# Side-chain edits in a minibinder against bacteriophage lambda protein D

The site on bacteriophage lambda head decoration protein D mixes small nonpolar patches with serines, charged side chains and exposed backbone, spread over strands and loops. A binder must cover the nonpolar surface while compensating the polar groups it takes out of water. All structures and binding outcomes here are computed predictions, not experimental measurements.

Target sequence: MKNFISQGNTLTFTNDTGAPISSGSGALLGTIFGVAAGDIAENASGILNLVGTYELAKAPSEAWSLGTAVYWDNTAKHCTNVATDNTLIGAAIEAVGGGATDILGKVRLNGSFG

Starting binder, 72 residues: QNKYNIIKTIAIGIAFILRKRGYRREGKKSKNAPPPSEEEIRKLVDEFIEKYKGYVDEEDSEEIAKLAKELL

Structure prediction before any mutation:
Amino acid sequence: MKNFISQGNTLTFTNDTGAPISSGSGALLGTIFGVAAGDIAENASGILNLVGTYELAKAPSEAWSLGTAVYWDNTAKHCTNVATDNTLIGAAIEAVGGGATDILGKVRLNGSFG
Amino acid sequence: QNKYNIIKTIAIGIAFILRKRGYRREGKKSKNAPPPSEEEIRKLVDEFIEKYKGYVDEEDSEEIAKLAKELL
């Protein structure tokens, strides 16, 4: 196949966000969301994982069910089930409670952009 | 690791709990509500650190408390 480049599971980019990105952190580049594959210094080249299942920070006091649509809040730097002003990144792969101390959720990244 | 996202979200959670309990940010004068005590903040920080061992630890305690006060 002459037009195949890659599986499209990762993105190599130069971190021009103005701050370092820590390994395992969610990062939003325009409309592309991914999880940093390693520590990425400001102005350095790095890799985002665009697909996969990750345990990510979740907005407190928000319950999710299996299949809940998950969005990235780029101000708070965590996942939320609130669509408004946030970027769709995937879906919850298991339920998580809505307690004030329930701040992690498991998300399958959809590889979509929006 | 994704520790910074987790620290920030813990701080948001603490700030949310404190607001529901009627506290206000230190220095605001729009109401008679008091700022939270250091003891109350530490109790919440300790609760989160205990729940999320392996992601955060006692060394993160001061940063979490500082961020929670700033986000309140």
């Amino acid at each position: 196949m002459k037009n195949f480049i890659s599986q499209g599971n990762t993105l190599t980019f130069t971190n021009d966000t103005g701050a370092p990105i820590s390994s395992g952190s969610g990062a939003l580049l325009g409309t592309i969301f991914g999880v940093a594959a390693g520590d990425i210094a400001e102005n350095a080249s790095g890799i985002l994982n665009l697909v996969g299942t990750y345990e990510l920070a979740k907005a407190p006091s928000e319950a999710w069910s299996l299949g809940t649509a998950v969005y990235w809040d780029n101000t708070a730097k965590h996942c939320t089930n609130v669509a408004t002003d946030n970027t769709l990144i995937g879906a919850a792969i298991e339920a998580v409670g809505g307690g004030a101390t329930d701040i992690l959720g498991k998300v399958r990244l959809n590889g979509s952009f929006g | 690791q994704n520790k910074y996202n987790i620290i920030k979200t813990i701080a948001i959670g603490i700030a949310f709990i404190l607001r529901k309990r009627g506290y206000r940010r230190e220095g605001k004068k729009s109401k008679n509500a008091p700022p939270p005590s250091e003891e109350e903040i530490r109790k919440l920080v300790d609760e989160f650190i205990e729940k999320y061992k392996g992601y955060v630890d006692e060394e993160d305690s001061e940063e979490i408390a500082k961020l929670a006060k700033e986000l309140l």

Target residues are labelled as such; all others are the binder's. Each variant derives from the best design so far, called the parent.

## Glutamine at 48

With glutamine in place of Phe48, predicted recognition of the target is poorer than in the parent. The ring, on helix 2, rests against target Thr101 and Ile103. The variant cannot be placed confidently, suggesting that a polar amide substitutes poorly for this packing.

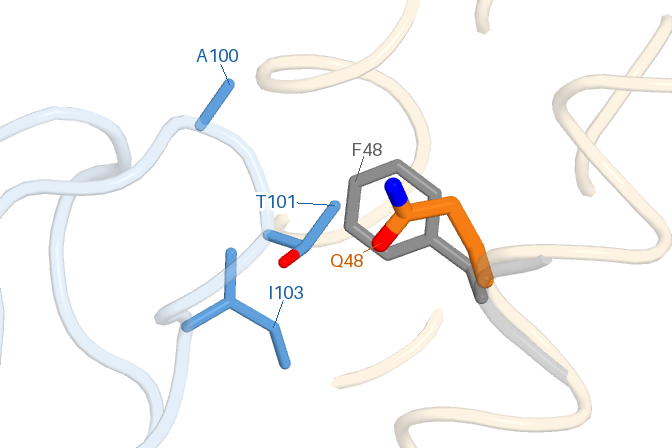
Glutamine (orange) in place of Phe48 (gray), overlaid on the parent's pose beside target Ala100, Thr101 and Ile103 (blue). Dashes in these pictures mark polar contacts in a single prediction; the text follows the consensus of the predictions, so the two can differ.

## Lysine at 6, valine at 16, glycine at 48

When lysine in place of Ile6, valine in place of Phe16 and glycine in place of Phe48 are introduced, predicted binding weakens. The original residues meet target Leu104, Ser61 and the Thr101/Ile103 pair, respectively. No reliable pose emerges, and the edits' effects cannot be separated.

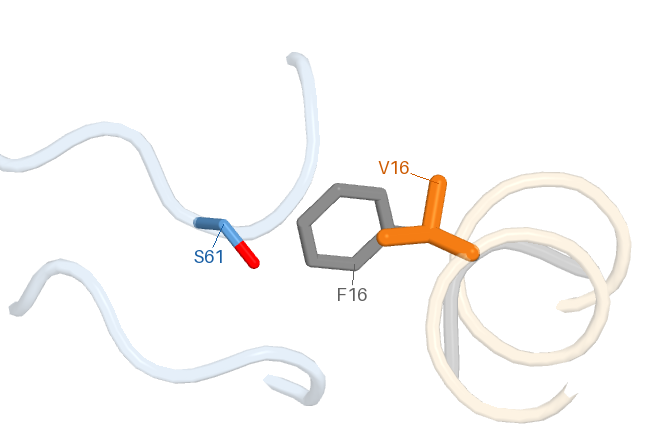
Valine in place of Phe16, overlaid on the parent's pose near target Ser61.

## Aspartate at 16

Here aspartate in place of Phe16 raises predicted binding and is carried forward. The ring, on helix 1, lies against target Ser61, whereas aspartate only grazes target Pro60. The gain may come from removing a bulky nonpolar group from beside a polar serine.

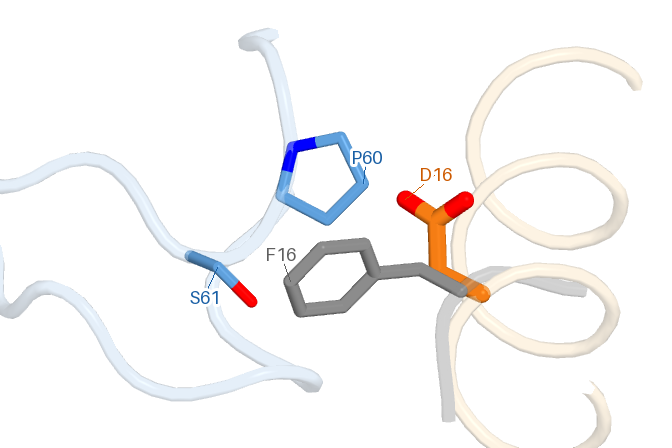
Aspartate in place of Phe16, near target Pro60 and Ser61.

## Arginine at 48, glycine at 51, isoleucine at 52

In the variant with arginine in place of Phe48, glycine in place of Lys51 and isoleucine in place of Tyr52, modelled recognition is far poorer. The parent's residues hold target Thr101 through Leu104 by packing, hydrogen bonds and a salt bridge from Lys51 to target Asp102. Without them, the pose is uncertain.

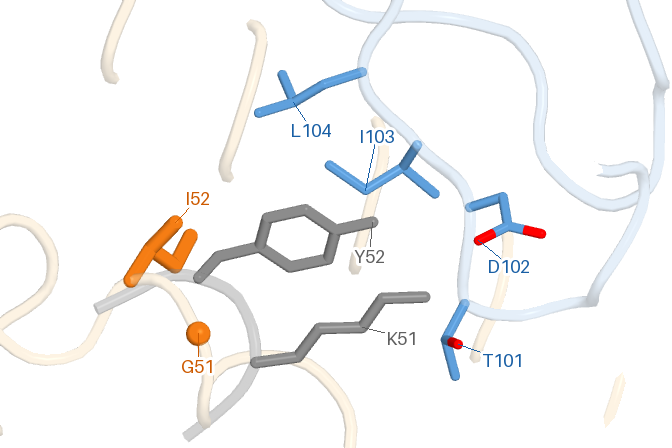
Isoleucine in place of Tyr52 and glycine in place of Lys51, overlaid on the parent's pose beside target Thr101 through Leu104.

## Arginine at 12

When arginine is introduced in place of Ile12, computed binding weakens. Arginine keeps this helix 1 position's contacts with target Pro60 and Ala76, reaches target His78 and hydrogen-bonds to the target Ala76 backbone. However, Asn5 and Lys8 lose their hydrogen bonds to target backbone, which may outweigh those additions.

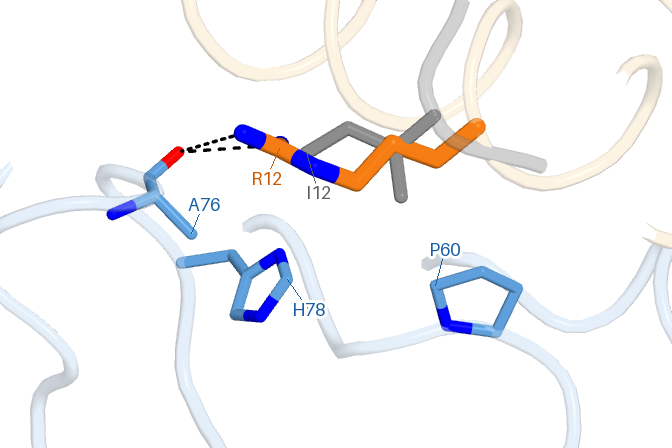
Arginine in place of Ile12, near target Pro60, Ala76 and His78.

## Serine at 1, leucine at 10, methionine at 55

Here serine in place of Gln1, leucine in place of Ile10 and methionine in place of Tyr55 sharply lower predicted binding. In the parent, Gln1 pairs backbones with target Ser23, Ile10 meets target Ile103, and Tyr55 hydrogen-bonds to target Glu55 while touching target Leu104. The variant gives no dependable pose, leaving the cause unresolved.

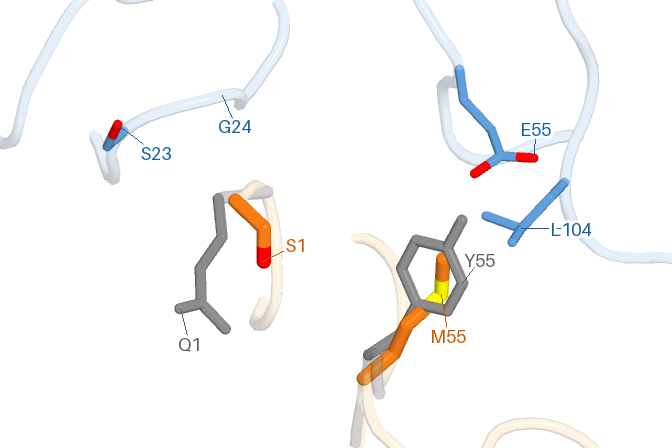
Serine in place of Gln1 and methionine in place of Tyr55, near target Ser23, Glu55 and Leu104.

## Arginine at 52

In the variant with arginine in place of Tyr52, predicted recognition is far poorer. This loop tyrosine hydrogen-bonds to the backbone of target Thr101 and Ile103 and packs against both and target Leu104. The variant has no clear pose; a flexible cation probably cannot reproduce the pairing of ring and hydroxyl.

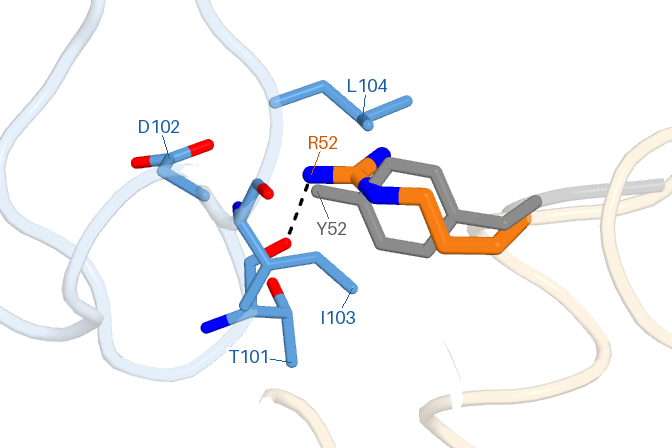
Arginine in place of Tyr52, near target Thr101 through Leu104.

## Glutamate at 4

When glutamate is introduced in place of Tyr4, predicted binding improves, and the edit is kept. Tyrosine, early in helix 1, makes no stable contact. Glutamate hydrogen-bonds to target Ser22, including its backbone, and to target Ser25, plausibly because a carboxylate suits these clustered donors.

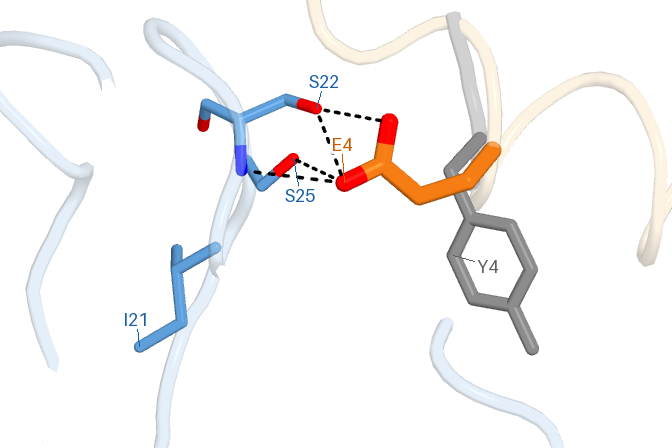
Glutamate in place of Tyr4, near target Ile21, Ser22 and Ser25.

## Tyrosine at 16

Here tyrosine in place of Asp16 lowers computed binding. A glancing contact with target Pro60 gives way to packing against target Ser61, as with the original phenylalanine. Although Thr9 gains contact with target Pro60, a ring beside that serine again appears unfavorable.

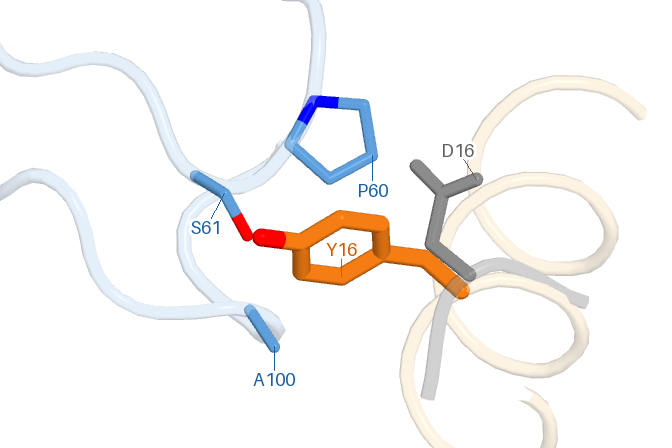
Tyrosine in place of Asp16, near target Pro60, Ser61 and Ala100.

## Glutamine at 9

With glutamine in place of Thr9, predicted recognition about equals that of the parent, which is retained. Threonine, on helix 1, hydrogen-bonds to target His78 and touches target Ile103; glutamine instead meets target Ala57 in a shifted pose. Lys51 gains packing while Asn2 and Glu4 lose contacts, perhaps an even exchange.

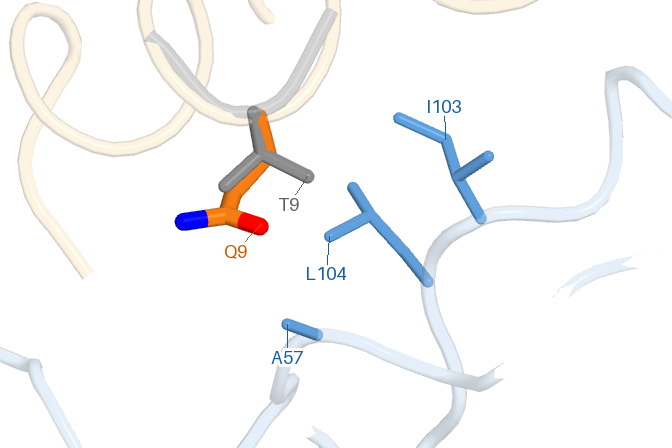
Glutamine in place of Thr9 near target Ala57, Ile103 and Leu104, with the parent overlaid on the new pose.

## Isoleucine at 2

When isoleucine is introduced in place of Asn2, modelled binding weakens. Packing at this loop position extends from target Gly24 to target Ser25 and Leu56, but the hydrogen bond to the target Glu55 backbone disappears. The added nonpolar contact apparently does not repay that loss.

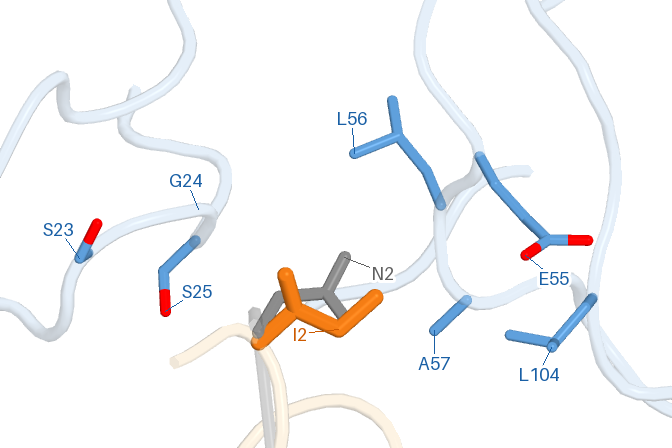
Isoleucine in place of Asn2, near target Gly24, Ser25, Glu55 and Leu56.

## Alanine at 13

Here alanine in place of Gly13 raises predicted binding and joins the parent. Glycine scarcely reaches target Pro60, whereas alanine sits against it, although Tyr52 loses its packing with target Thr101. The methyl group probably fills a small gap and may also stabilize helix 1.

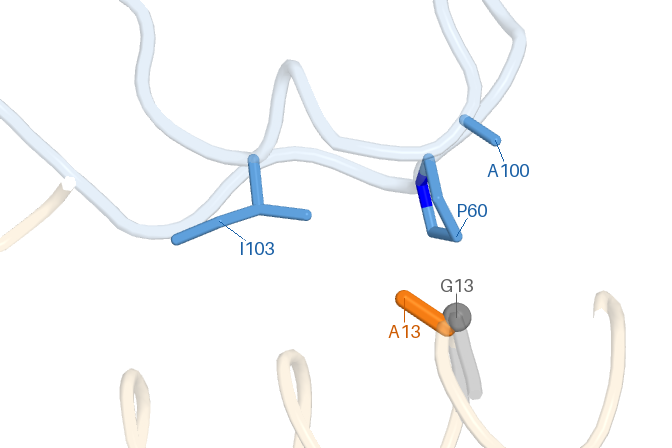
Alanine in place of Gly13, near target Pro60, Ala100 and Ile103.

## Tyrosine at 16 alongside Ala13

With tyrosine in place of Asp16, predicted recognition is poorer than in the new parent. Aspartate brushes target Pro60 and tyrosine only skims target Ser61, so the ring seems to add bulk without useful packing.

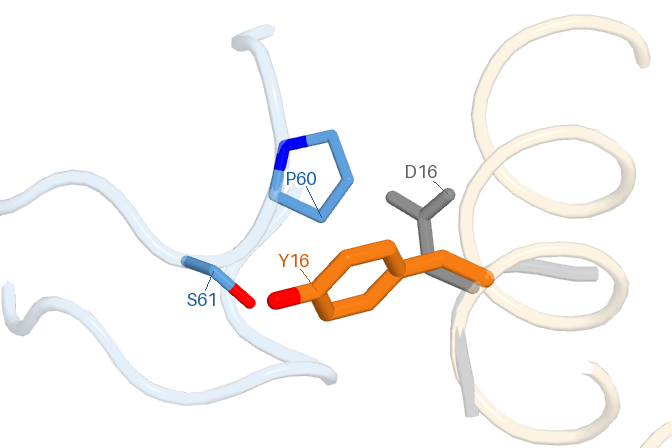
Tyrosine in place of Asp16, near target Pro60 and Ser61.

## Glycine at 5, glutamate at 12, arginine at 51

When glycine in place of Asn5, glutamate in place of Ile12 and arginine in place of Lys51 are introduced, computed binding weakens greatly. Position 5 loses its hydrogen bond to the target Gly26 backbone, and position 12 its packing against target Pro60 and Ala76. Arginine preserves the hydrogen bonds to target Thr101 and the salt bridge to target Asp102. The helix 1 edits are thus likelier causes, though neither is isolated.

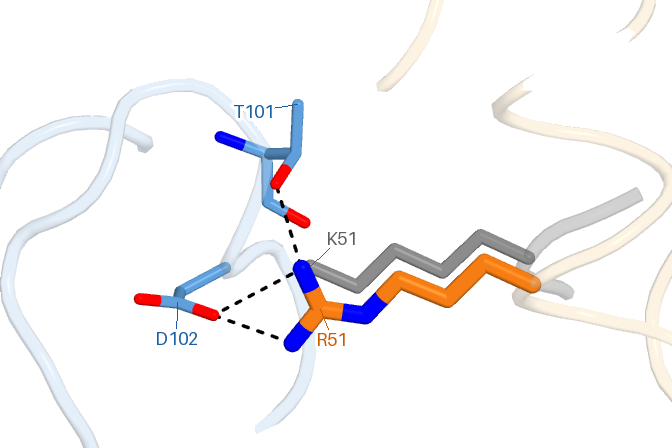
Arginine in place of Lys51, near target Thr101 and Asp102.

## Methionine at 6

Here methionine in place of Ile6 keeps predicted binding about steady and is not adopted. Isoleucine, on helix 1, touches target Leu104; methionine also reaches target Ala57 and Ile103. The cost of ordering a more flexible chain may offset the wider contact.

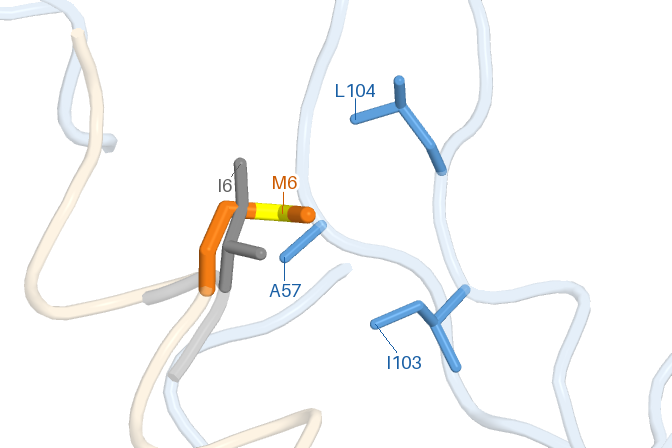
Methionine in place of Ile6, near target Ala57, Ile103 and Leu104.

## Methionine at 6, arginine at 12, tyrosine at 16

In the variant with methionine in place of Ile6, arginine in place of Ile12 and tyrosine in place of Asp16, predicted recognition improves, and all three edits are kept. The pose shifts. Met6 covers target Ile103 as well as Leu104, Arg12 gives up isoleucine's packing, and Tyr16 settles against target Pro60, Ala76 and His78. Gln1 and Asn5 gain hydrogen bonds to target backbone, while Asn2 and Glu4 lose contacts.

None of these edits helps alone in the earlier variants. They appear to cooperate, with the ring taking over surface that position 12 vacates instead of facing target Ser61.

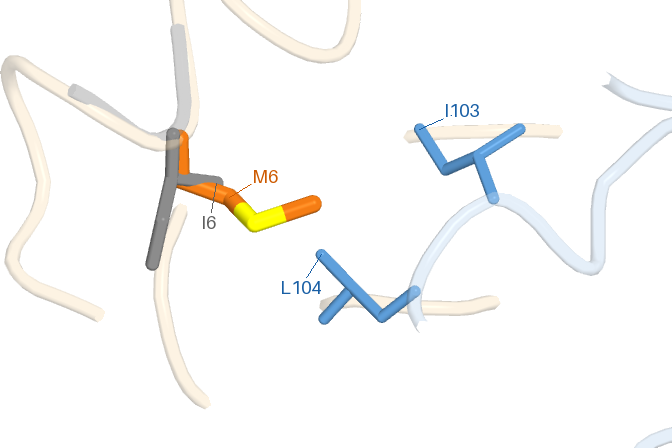
Methionine in place of Ile6 near target Ile103 and Leu104, with the parent overlaid on the new pose.

## Asparagine at 9

When asparagine is introduced in place of Thr9, predicted binding is essentially unchanged, and the parent stays. Threonine now packs against target Ala57 and Ile103, which asparagine touches only lightly, suggesting that this packing contributes little.

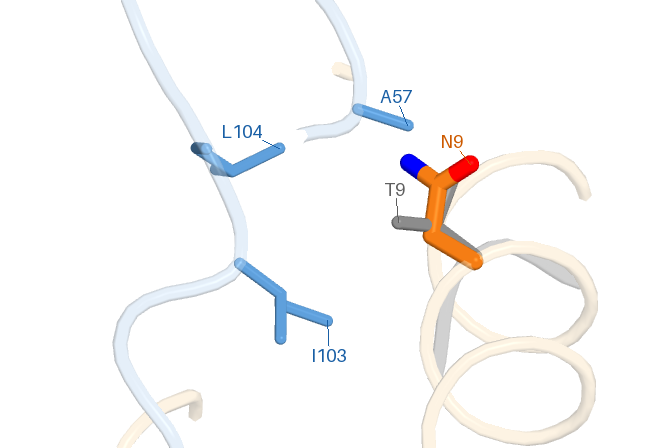
Asparagine in place of Thr9, near target Ala57, Ile103 and Leu104.

## Proline at 12, aspartate at 48, glutamine at 55

Here proline in place of Arg12, aspartate in place of Phe48 and glutamine in place of Tyr55 greatly lower modelled binding. Arg12 and Tyr55 make only marginal contacts, whereas Phe48 covers target Thr101 and Ile103. Proline may distort helix 1 and aspartate may disrupt nonpolar packing, but no trustworthy pose supports either explanation.

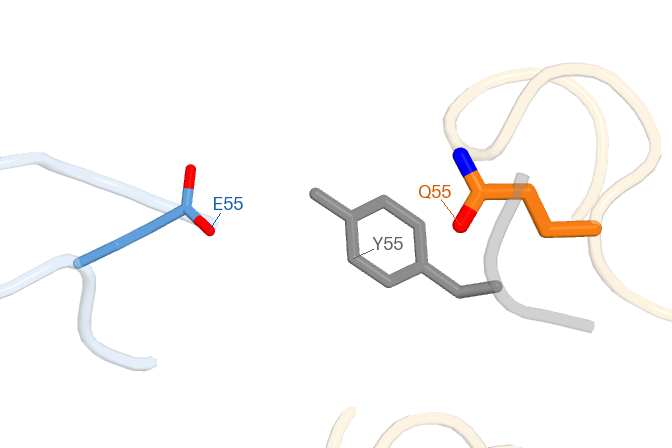
Glutamine in place of Tyr55, overlaid on the parent's pose near target Glu55.

## Alanine at 6, histidine at 51, phenylalanine at 55

With alanine in place of Met6, histidine in place of Lys51 and phenylalanine in place of Tyr55, predicted recognition is poorer. Alanine no longer reaches target Ile103 and Leu104, histidine hydrogen-bonds to target Thr101 but lacks the salt bridge, and phenylalanine loses a faint contact with target Glu55. Lost packing and charge pairing plausibly both contribute.

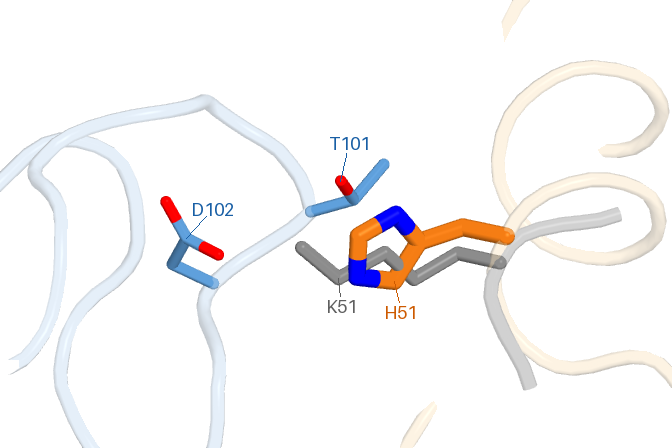
Histidine in place of Lys51, near target Thr101 and Asp102.

## The resulting design

The best design carries Glu4, Met6, Arg12, Ala13 and Tyr16. Its interface is modelled confidently, and its predicted binding is far better than the starting binder's.

Final sequence: QNKENMIKTIARAIAYILRKRGYRREGKKSKNAPPPSEEEIRKLVDEFIEKYKGYVDEEDSEEIAKLAKELL

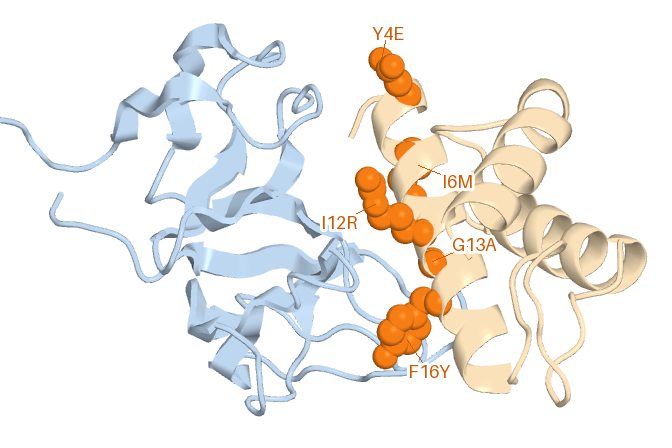
The final complex, with the target pale blue, the binder pale orange and side chains that differ from the start as orange spheres.

The predictions favor nonpolar cover over target Thr101, Ile103 and Leu104, supplied by Phe48, isoleucine or methionine at 6, and Tyr52, which also hydrogen-bonds to target backbone. A cation at 51 pairs with target Asp102, though its contribution is never isolated. On helix 1, they favor alanine over glycine at 13, and glutamate at 4, although its serine contacts do not persist in the final pose. A ring at 16 is favored only alongside Met6 and Arg12, where it reaches target Pro60, Ala76 and His78; otherwise aspartate fares better. Position 9 tolerates threonine or an amide.

The predictions disfavor polar replacements for Phe48, arginine at 52, a ring facing target Ser61, and extra packing gained at the expense of hydrogen bonds to target backbone.